The target is an outer membrane protein chaperone from Burkholderiales.

Target sequence: MLKTAPATLTKYVAVLALGLLSLAPAYAQSSKIAWLSSERIYNESKLAKLAGDKLAEEFSRREKAVQDLAVRMKTVSEKLEKDNATLAEAERVKRQKEYFELEKEFQRRQREFREDLNQRTNEERAAIAEKATRIIKQLALTEGFDIVLQDAVWASPRIDITDKVLAALDKDK

Starting minibinder sequence: MSEVEIVFEKLLKQPGLSEDTRKIIRRFLREIRETGSRDPAEAFLRLLRKLKPKEKRRVYQVYFMYQYLLRRYRRRRRR

Backbone model:
Amino acid sequence: MLKTAPATLTKYVAVLALGLLSLAPAYAQSSKIAWLSSERIYNESKLAKLAGDKLAEEFSRREKAVQDLAVRMKTVSEKLEKDNATLAEAERVKRQKEYFELEKEFQRRQREFREDLNQRTNEERAAIAEKATRIIKQLALTEGFDIVLQDAVWASPRIDITDKVLAALDKDK
Amino acid sequence: MSEVEIVFEKLLKQPGLSEDTRKIIRRFLREIRETGSRDPAEAFLRLLRKLKPKEKRRVYQVYFMYQYLLRRYRRRRRR
Repeated sequence: MLKTAPATLTKYVAVLALGLLSLAPAYAQSSKIAWLSSERIYNESKLAKLAGDKLAEEFSRREKAVQDLAVRMKTVSEKLEKDNATLAEAERVKRQKEYFELEKEFQRRQREFREDLNQRTNEERAAIAEKATRIIKQLALTEGFDIVLQDAVWASPRIDITDKVLAALDKDK
Repeated sequence: MSEVEIVFEKLLKQPGLSEDTRKIIRRFLREIRETGSRDPAEAFLRLLRKLKPKEKRRVYQVYFMYQYLLRRYRRRRRR
């Protein structure tokens, strides 16, 4: 005994299907999230590479000065060791004082290099961060992002805008 | 393991690094371990004395990235 589906049952299925379709647009208005890797900004951007070049050129003379002192200390130390048994005590003390004064200067220049390098590195990072923030805000407005995250255990490639940010940064030189 | 070593190890594991950059990070780690120094600037200067001019730019870039990651590492531990 075969039964055709009653017309009323068909109506209920059609109404349910239309009702479900009506709900779909409401879910499309959710927040739009983006994520980026700050590490890649400071690794791969042209700005980061230019900052590295700028620092290398800026510190070139100070690198050489520290190296030249190290060579002078080695020369004085080796000469003193070679001549030690034949030198008068007064001359030995004089040369030991010379070495000590070079070591003091070397330590001073090493500390200054470290302090200046850390300060200049932080200044360059802050400059990149400022430009990156401007570009990120522009992209967020254009693309309709409500938030851009940078710290996550994981982010889907779908929400990762790092490549777009890098491209925009590299264009804005 | 020292804070300096921890942060350089984390840097080495970052995705998207060029092999040339990874080589410089490994050389930093070697200098730190060989000297026993907890001062990355000392390892920096020792490494610079060993490098060709073309490589020096990359050393400054690695130090730049290290400083950024160090700041993030310290912030997370304070929370």

All structures and binding effects described here come from computational prediction, not from laboratory measurement.

## Design 1: A41M and F44Y

With A41M and F44Y in helix 3, the binder is predicted to bind more weakly than the starting design, which remains the current lead. Met41 adds the target's Phe113 to alanine's contact with Arg114, while Tyr44 meets Phe113 and Leu117 as phenylalanine did. Extra bulk or a hydroxyl may suit this greasy patch poorly, but the swaps cannot be judged separately.

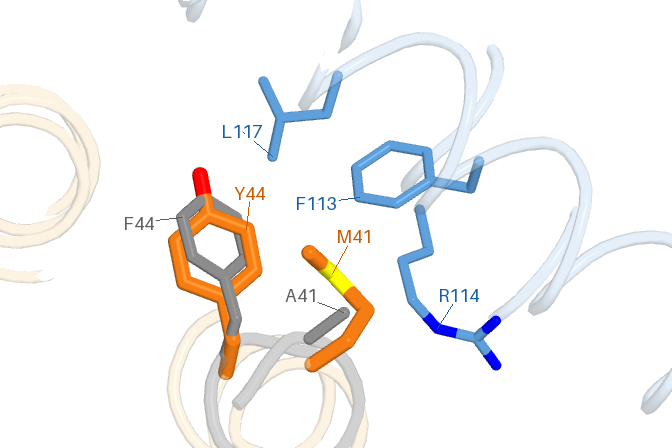
A41M and F44Y beside target Phe113, Arg114 and Leu117, with old side chains gray, new ones orange and target residues blue. Here and below, any dashes link polar atoms that lie close in one sampled model; the text counts only contacts that most of the models share.

## Design 2: Y60Q

Y60Q, in helix 4, ranks far lower. Tyr60 lies against the target's Leu55, Ala56 and Leu117, whereas the glutamine cannot be placed with confidence. A flexible, polar side chain probably cannot replace a ring on this hydrophobic surface.

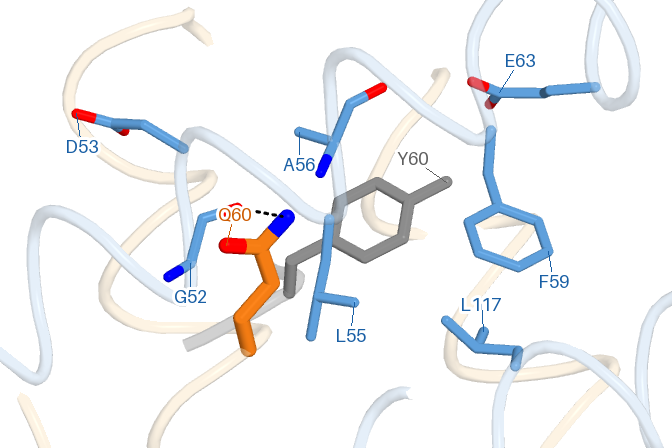
Y60Q with target Leu55, Ala56, Phe59 and Leu117.

## Design 3: D39E

The loop swap D39E leaves the ranking essentially unchanged and is set aside. Glu39 of the binder still touches the target's Arg114 but loses aspartate's salt bridge, suggesting that this pairing is not essential.

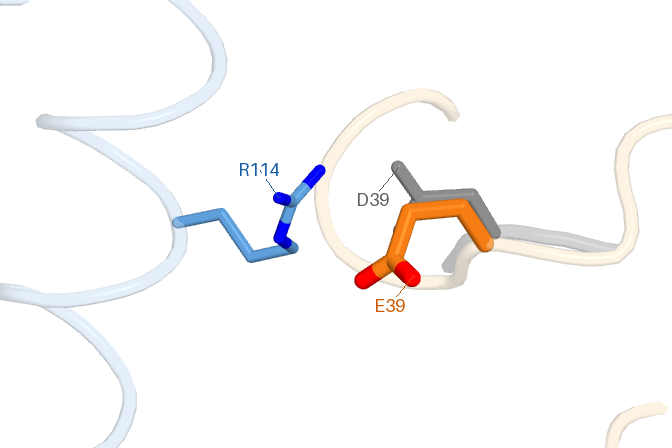
D39E next to target Arg114.

## Design 4: R49N

R49N, in helix 3, ranks about level with the current lead. Asn49 keeps arginine's contact with the target's Gln67 and adds a hydrogen bond to it. That bond may merely replace one with water, and the swap is not kept.

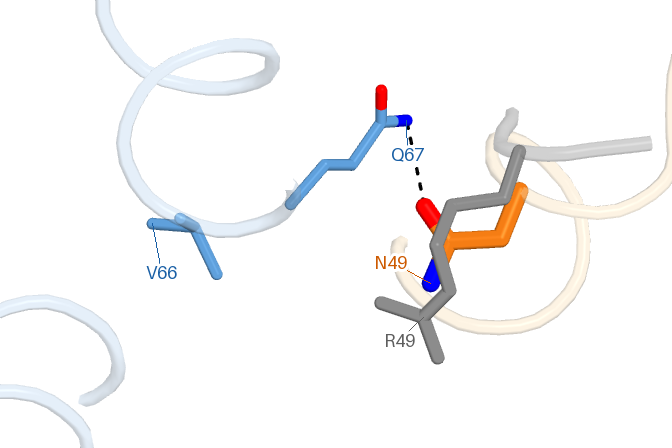
R49N beside target Val66 and Gln67.

## Design 5: R71N

Predicted binding hardly moves with R71N in helix 4. Arg71 hydrogen-bonds to the target's Asn122 but sits near the similarly charged Arg125, and the shorter asparagine scarcely reaches either. The lost bond and the relieved repulsion may cancel, and Arg71 stays.

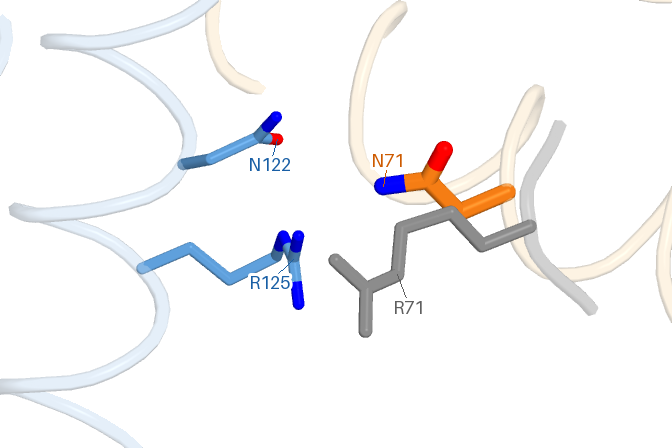
R71N with target Asn122 and Arg125.

## Design 6: Y63F and Q67S

Combining Y63F and Q67S in helix 4 gives a design predicted to bind more tightly, and it becomes the current lead. Both positions give up hydrogen bonds to the target's Asn118. Phe63 still rests on Leu117, while the small Ser67 only grazes Thr121 and Arg125.

Nearby, the binder's Gln61 shifts from the target's Lys49 to Gly52 and hydrogen-bonds to Asp53, and the binder's Phe64 reaches Ala48. Trimming polar groups may let the helix settle better, though similar contacts appear in Design 4 without benefit. Neither swap can take the credit alone.

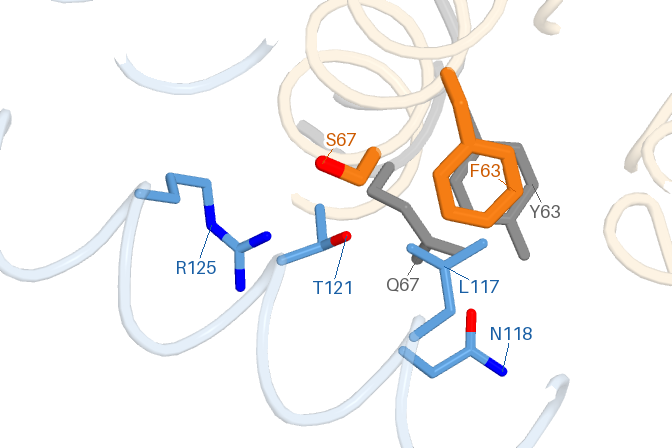
Y63F and Q67S facing target Leu117, Asn118, Thr121 and Arg125.

## Design 7: D39T and F64H

Together, D39T and F64H are predicted to bind much more weakly. Thr39 gives up the salt bridge to the target's Arg114. In helix 4, His64 retains target Thr121, Glu124 and Arg125 but loses phenylalanine's contacts with Tyr42, Ala48, Ala51 and Ile128. Since losing the bridge is tolerated in Design 3, the likelier cause is a smaller, polar ring in a largely hydrophobic pocket.

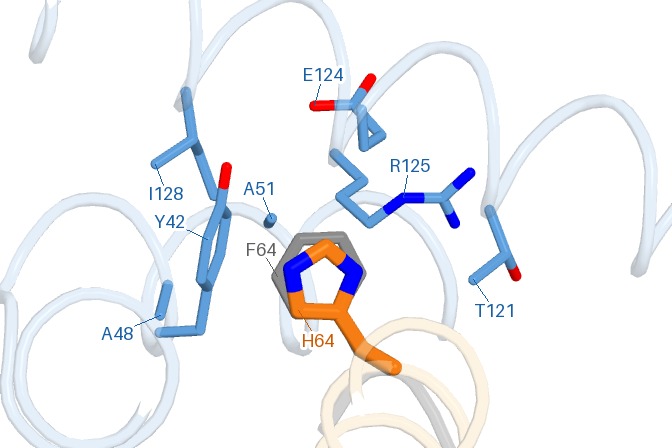
F64H among target Tyr42, Ala48, Ala51, Thr121, Glu124, Arg125 and Ile128.

## Design 8: M65I

M65I, in helix 4, ranks lower than the current lead. Both side chains touch the target's Asn43, so the contacts do not explain the drop. Isoleucine, branched near the backbone, may fit less comfortably than flexible methionine.

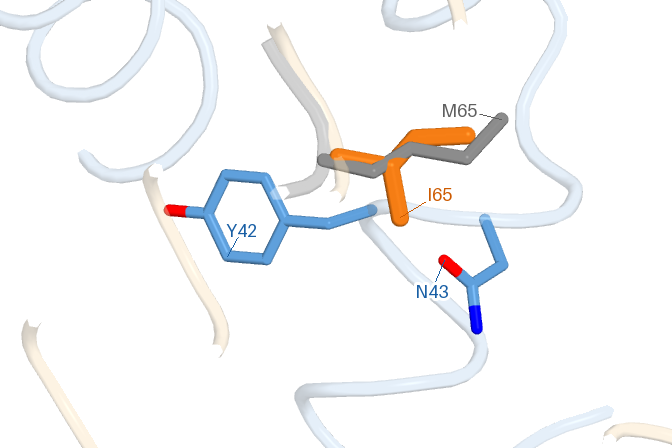
M65I beside target Tyr42 and Asn43.

## Design 9: R49A and Y60W

The design carrying R49A and Y60W ranks far lower. Ala49 still touches the target's Gln67. Trp60 keeps tyrosine's contacts with target Leu55, Ala56, Phe59 and Leu117 and adds Phe113, but loses the hydrogen bond to Glu63. The binder's Leu17 and Gln61 also lose contacts, hinting that the larger ring displaces the binder, although R49A may contribute.

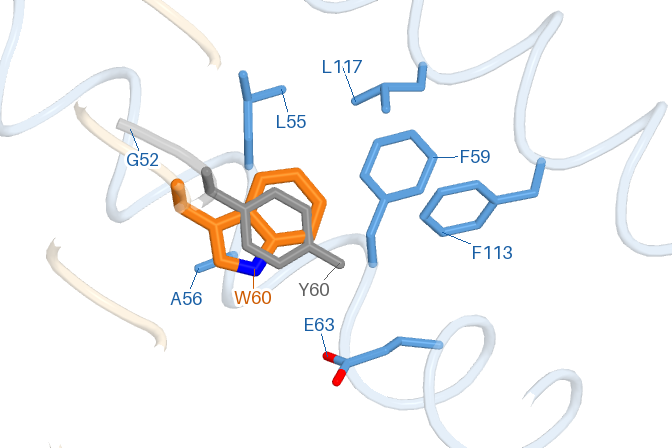
Y60W with target Leu55, Ala56, Phe59, Glu63, Phe113 and Leu117.

## Design 10: L45V

L45V, in helix 3, is predicted to bind more weakly. Leu45 spans the target's Gln110 and Phe113, while valine touches Phe113 and Arg114 instead. Its shorter reach and poorer helix-forming tendency could both matter.

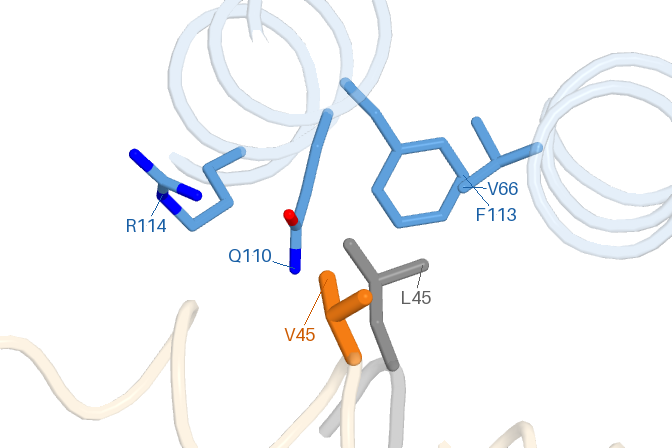
L45V near target Gln110, Phe113 and Arg114.

## Design 11: F44L

With F44L in helix 3, the binder is predicted to bind much more tightly, making this the current lead. Leu44 meets the same target residues as phenylalanine, Phe113 and Leu117. Elsewhere, the binder's Gln14 leaves the target's Glu39 to hydrogen-bond with Asn43, and the binder's Tyr68 regains a hydrogen bond to Ser38.

These contacts do not fully explain so large a gain. A compact aliphatic side chain may nest here better than a ring, which would also fit the result with Tyr44 in Design 1.

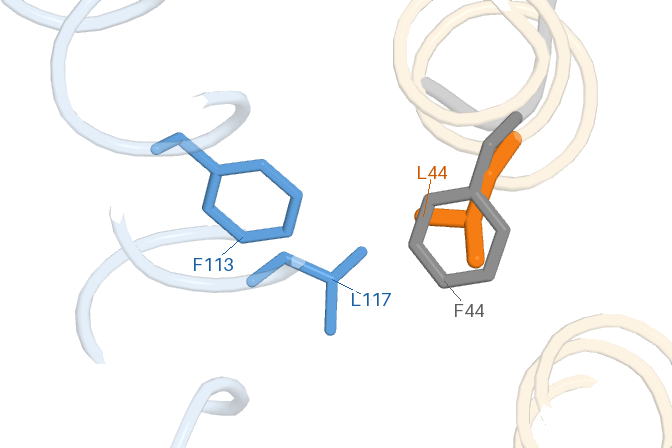
F44L against target Phe113 and Leu117.

## Design 12: E42D and R76L

Pairing E42D with R76L makes no real difference to the ranking, and neither is kept. Position 42, in helix 3, only brushes the target's Arg114 with either acid. Late in helix 4, Leu76 loses arginine's salt bridges to target Glu39 and Asp151. The binder's Arg72 lies by the same acids and may compensate.

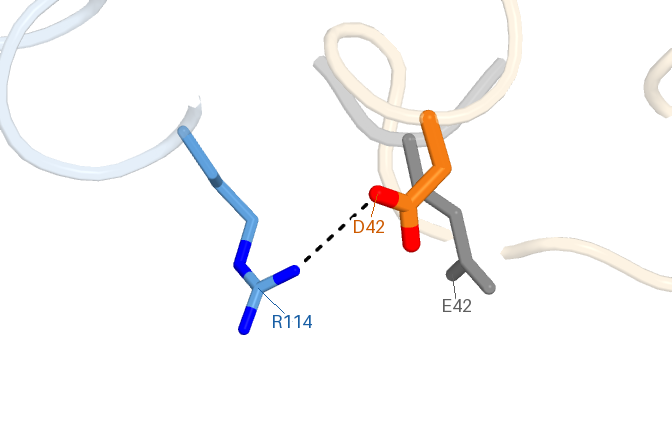
E42D near target Arg114.

## Design 13: L17F and R76E

L17F with R76E ranks on a par with the current lead, which stays. In its loop, Phe17 touches the target's Asn43 just as leucine does. Glu76 replaces the salt bridges with a negative charge near the target's Asp151. Unless Phe17 masks a penalty, charge at position 76 seems to matter little.

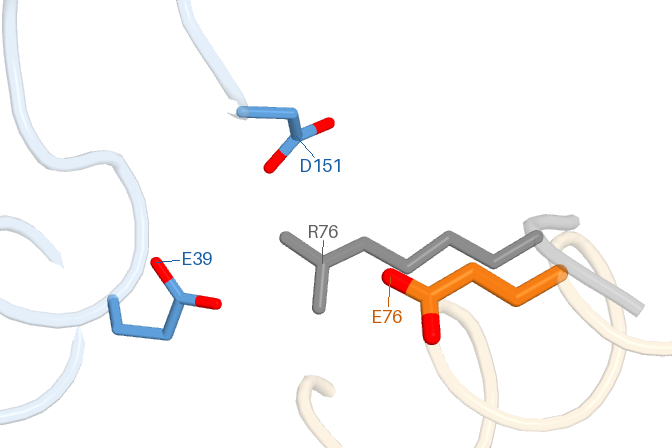
R76E with target Glu39 and Asp151.

## Design 14: Y68A

Y68A, in helix 4, leaves predicted binding about the same and is not adopted. Alanine still touches the target's Tyr42 and Arg125 but loses tyrosine's contacts with Glu39 and Ser38, including the hydrogen bond. A new bond from the binder's Arg72 to the backbone of target Gln150 may offset this. A side chain can look well connected and still be dispensable.

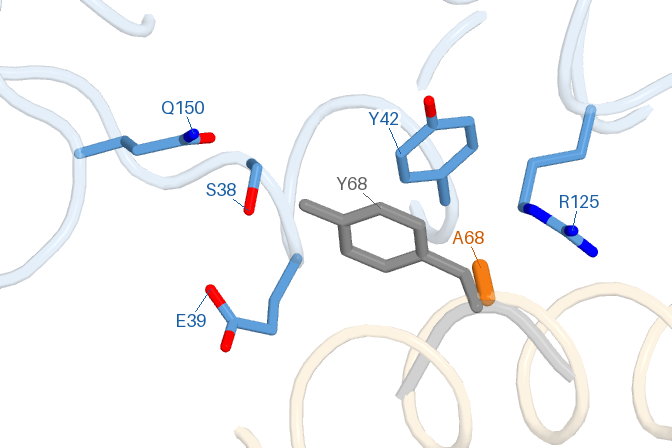
Y68A amid target Ser38, Glu39, Tyr42, Arg125 and Gln150.

## Design 15: L11A and Q61E

The swaps L11A and Q61E send the design far down the ranking. In helix 1, Leu11 hardly reaches the target's Asn43, and alanine makes no lasting contact. Glu61 trades glutamine's hydrogen bond with target Asp53 for a like charge beside it, and the binder's Leu44 and Tyr60 both lose target Leu117. Repulsion is a plausible cause, though removing Leu11 could also loosen the binder's own fold.

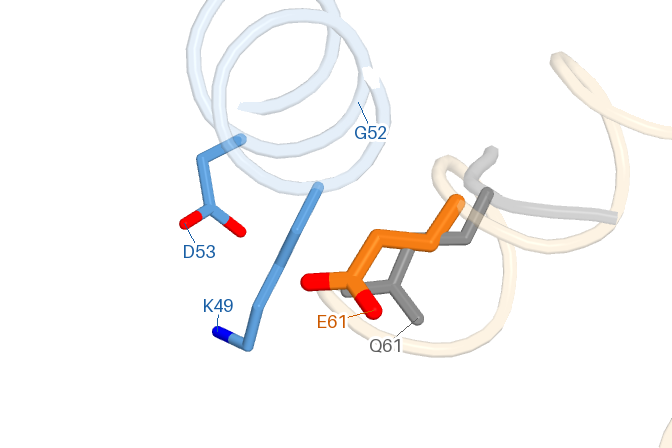
Q61E beside target Lys49, Gly52 and Asp53.

## Design 16: L45A and Y68W

A design with L45A and Y68W is predicted to bind far more weakly. Ala45 no longer reaches the target's Phe113. Trp68 covers the same target residues as tyrosine but lacks the hydrogen bond to Ser38. Design 14 tolerates losing that bond and Design 10 suffers from shortening Leu45, so suspicion falls on L45A, although tryptophan's bulk may add to the cost.

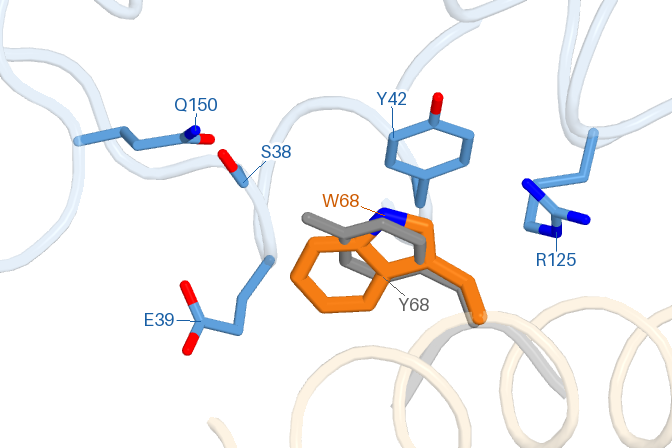
Y68W with target Ser38, Glu39, Tyr42 and Arg125.

## Design 17: M65Q

M65Q ranks far lower. Gln65 keeps methionine's contact with the target's Asn43 and adds a hydrogen bond to its backbone. However, the binder's Gln14 loses its own bond to Asn43, and Leu44 comes away from target Phe113 and Leu117. The new bond may favor a poorer overall pose. Taken with M65I, this suggests the site prefers an unbranched, nonpolar side chain.

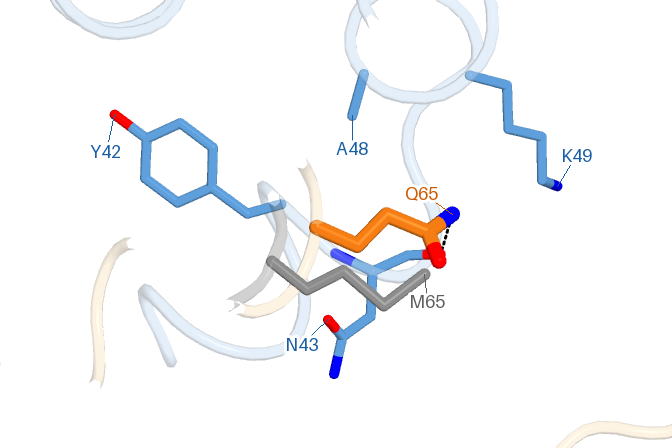
M65Q near target Tyr42, Asn43, Ala48 and Lys49.

## What the target wants

The best design overall is Design 11, which carries F44L, Y63F and Q67S. It ranks far above the starting design, and its interface is predicted with confidence.

Final sequence: MSEVEIVFEKLLKQPGLSEDTRKIIRRFLREIRETGSRDPAEALLRLLRKLKPKEKRRVYQVFFMYSYLLRRYRRRRRR

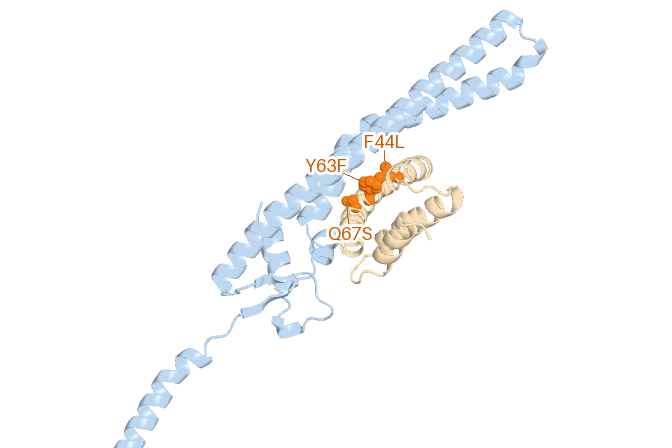
The final complex, with the target pale blue, the binder pale orange and side chains changed from the start as orange spheres.

The predictions favor closely fitted hydrophobic side chains on binder helices 3 and 4. Leucines at 44 and 45 suit the target's Phe113, with Leu44 also covering Leu117. Tyr60 combines a ring against target Leu55, Ala56 and Phe59 with a hydrogen bond to Glu63. Phe64 fills the pocket between target Tyr42 and Ile128, and Met65 suits the spot by Asn43. Phe63 and a small Ser67 are favored as a pair, and neutral Gln61 appears to suit the target's Asp53.

The predictions argue against an aromatic ring at binder position 44, shorter side chains at 45, and branched or polar ones at 65. Glutamine at 60 is also disfavored, as probably are tryptophan at 60, histidine at 64 and an acid at 61. Positions 39, 49, 68, 71 and 76 each tolerate at least one swap, and adding a hydrogen bond does not reliably improve predicted binding.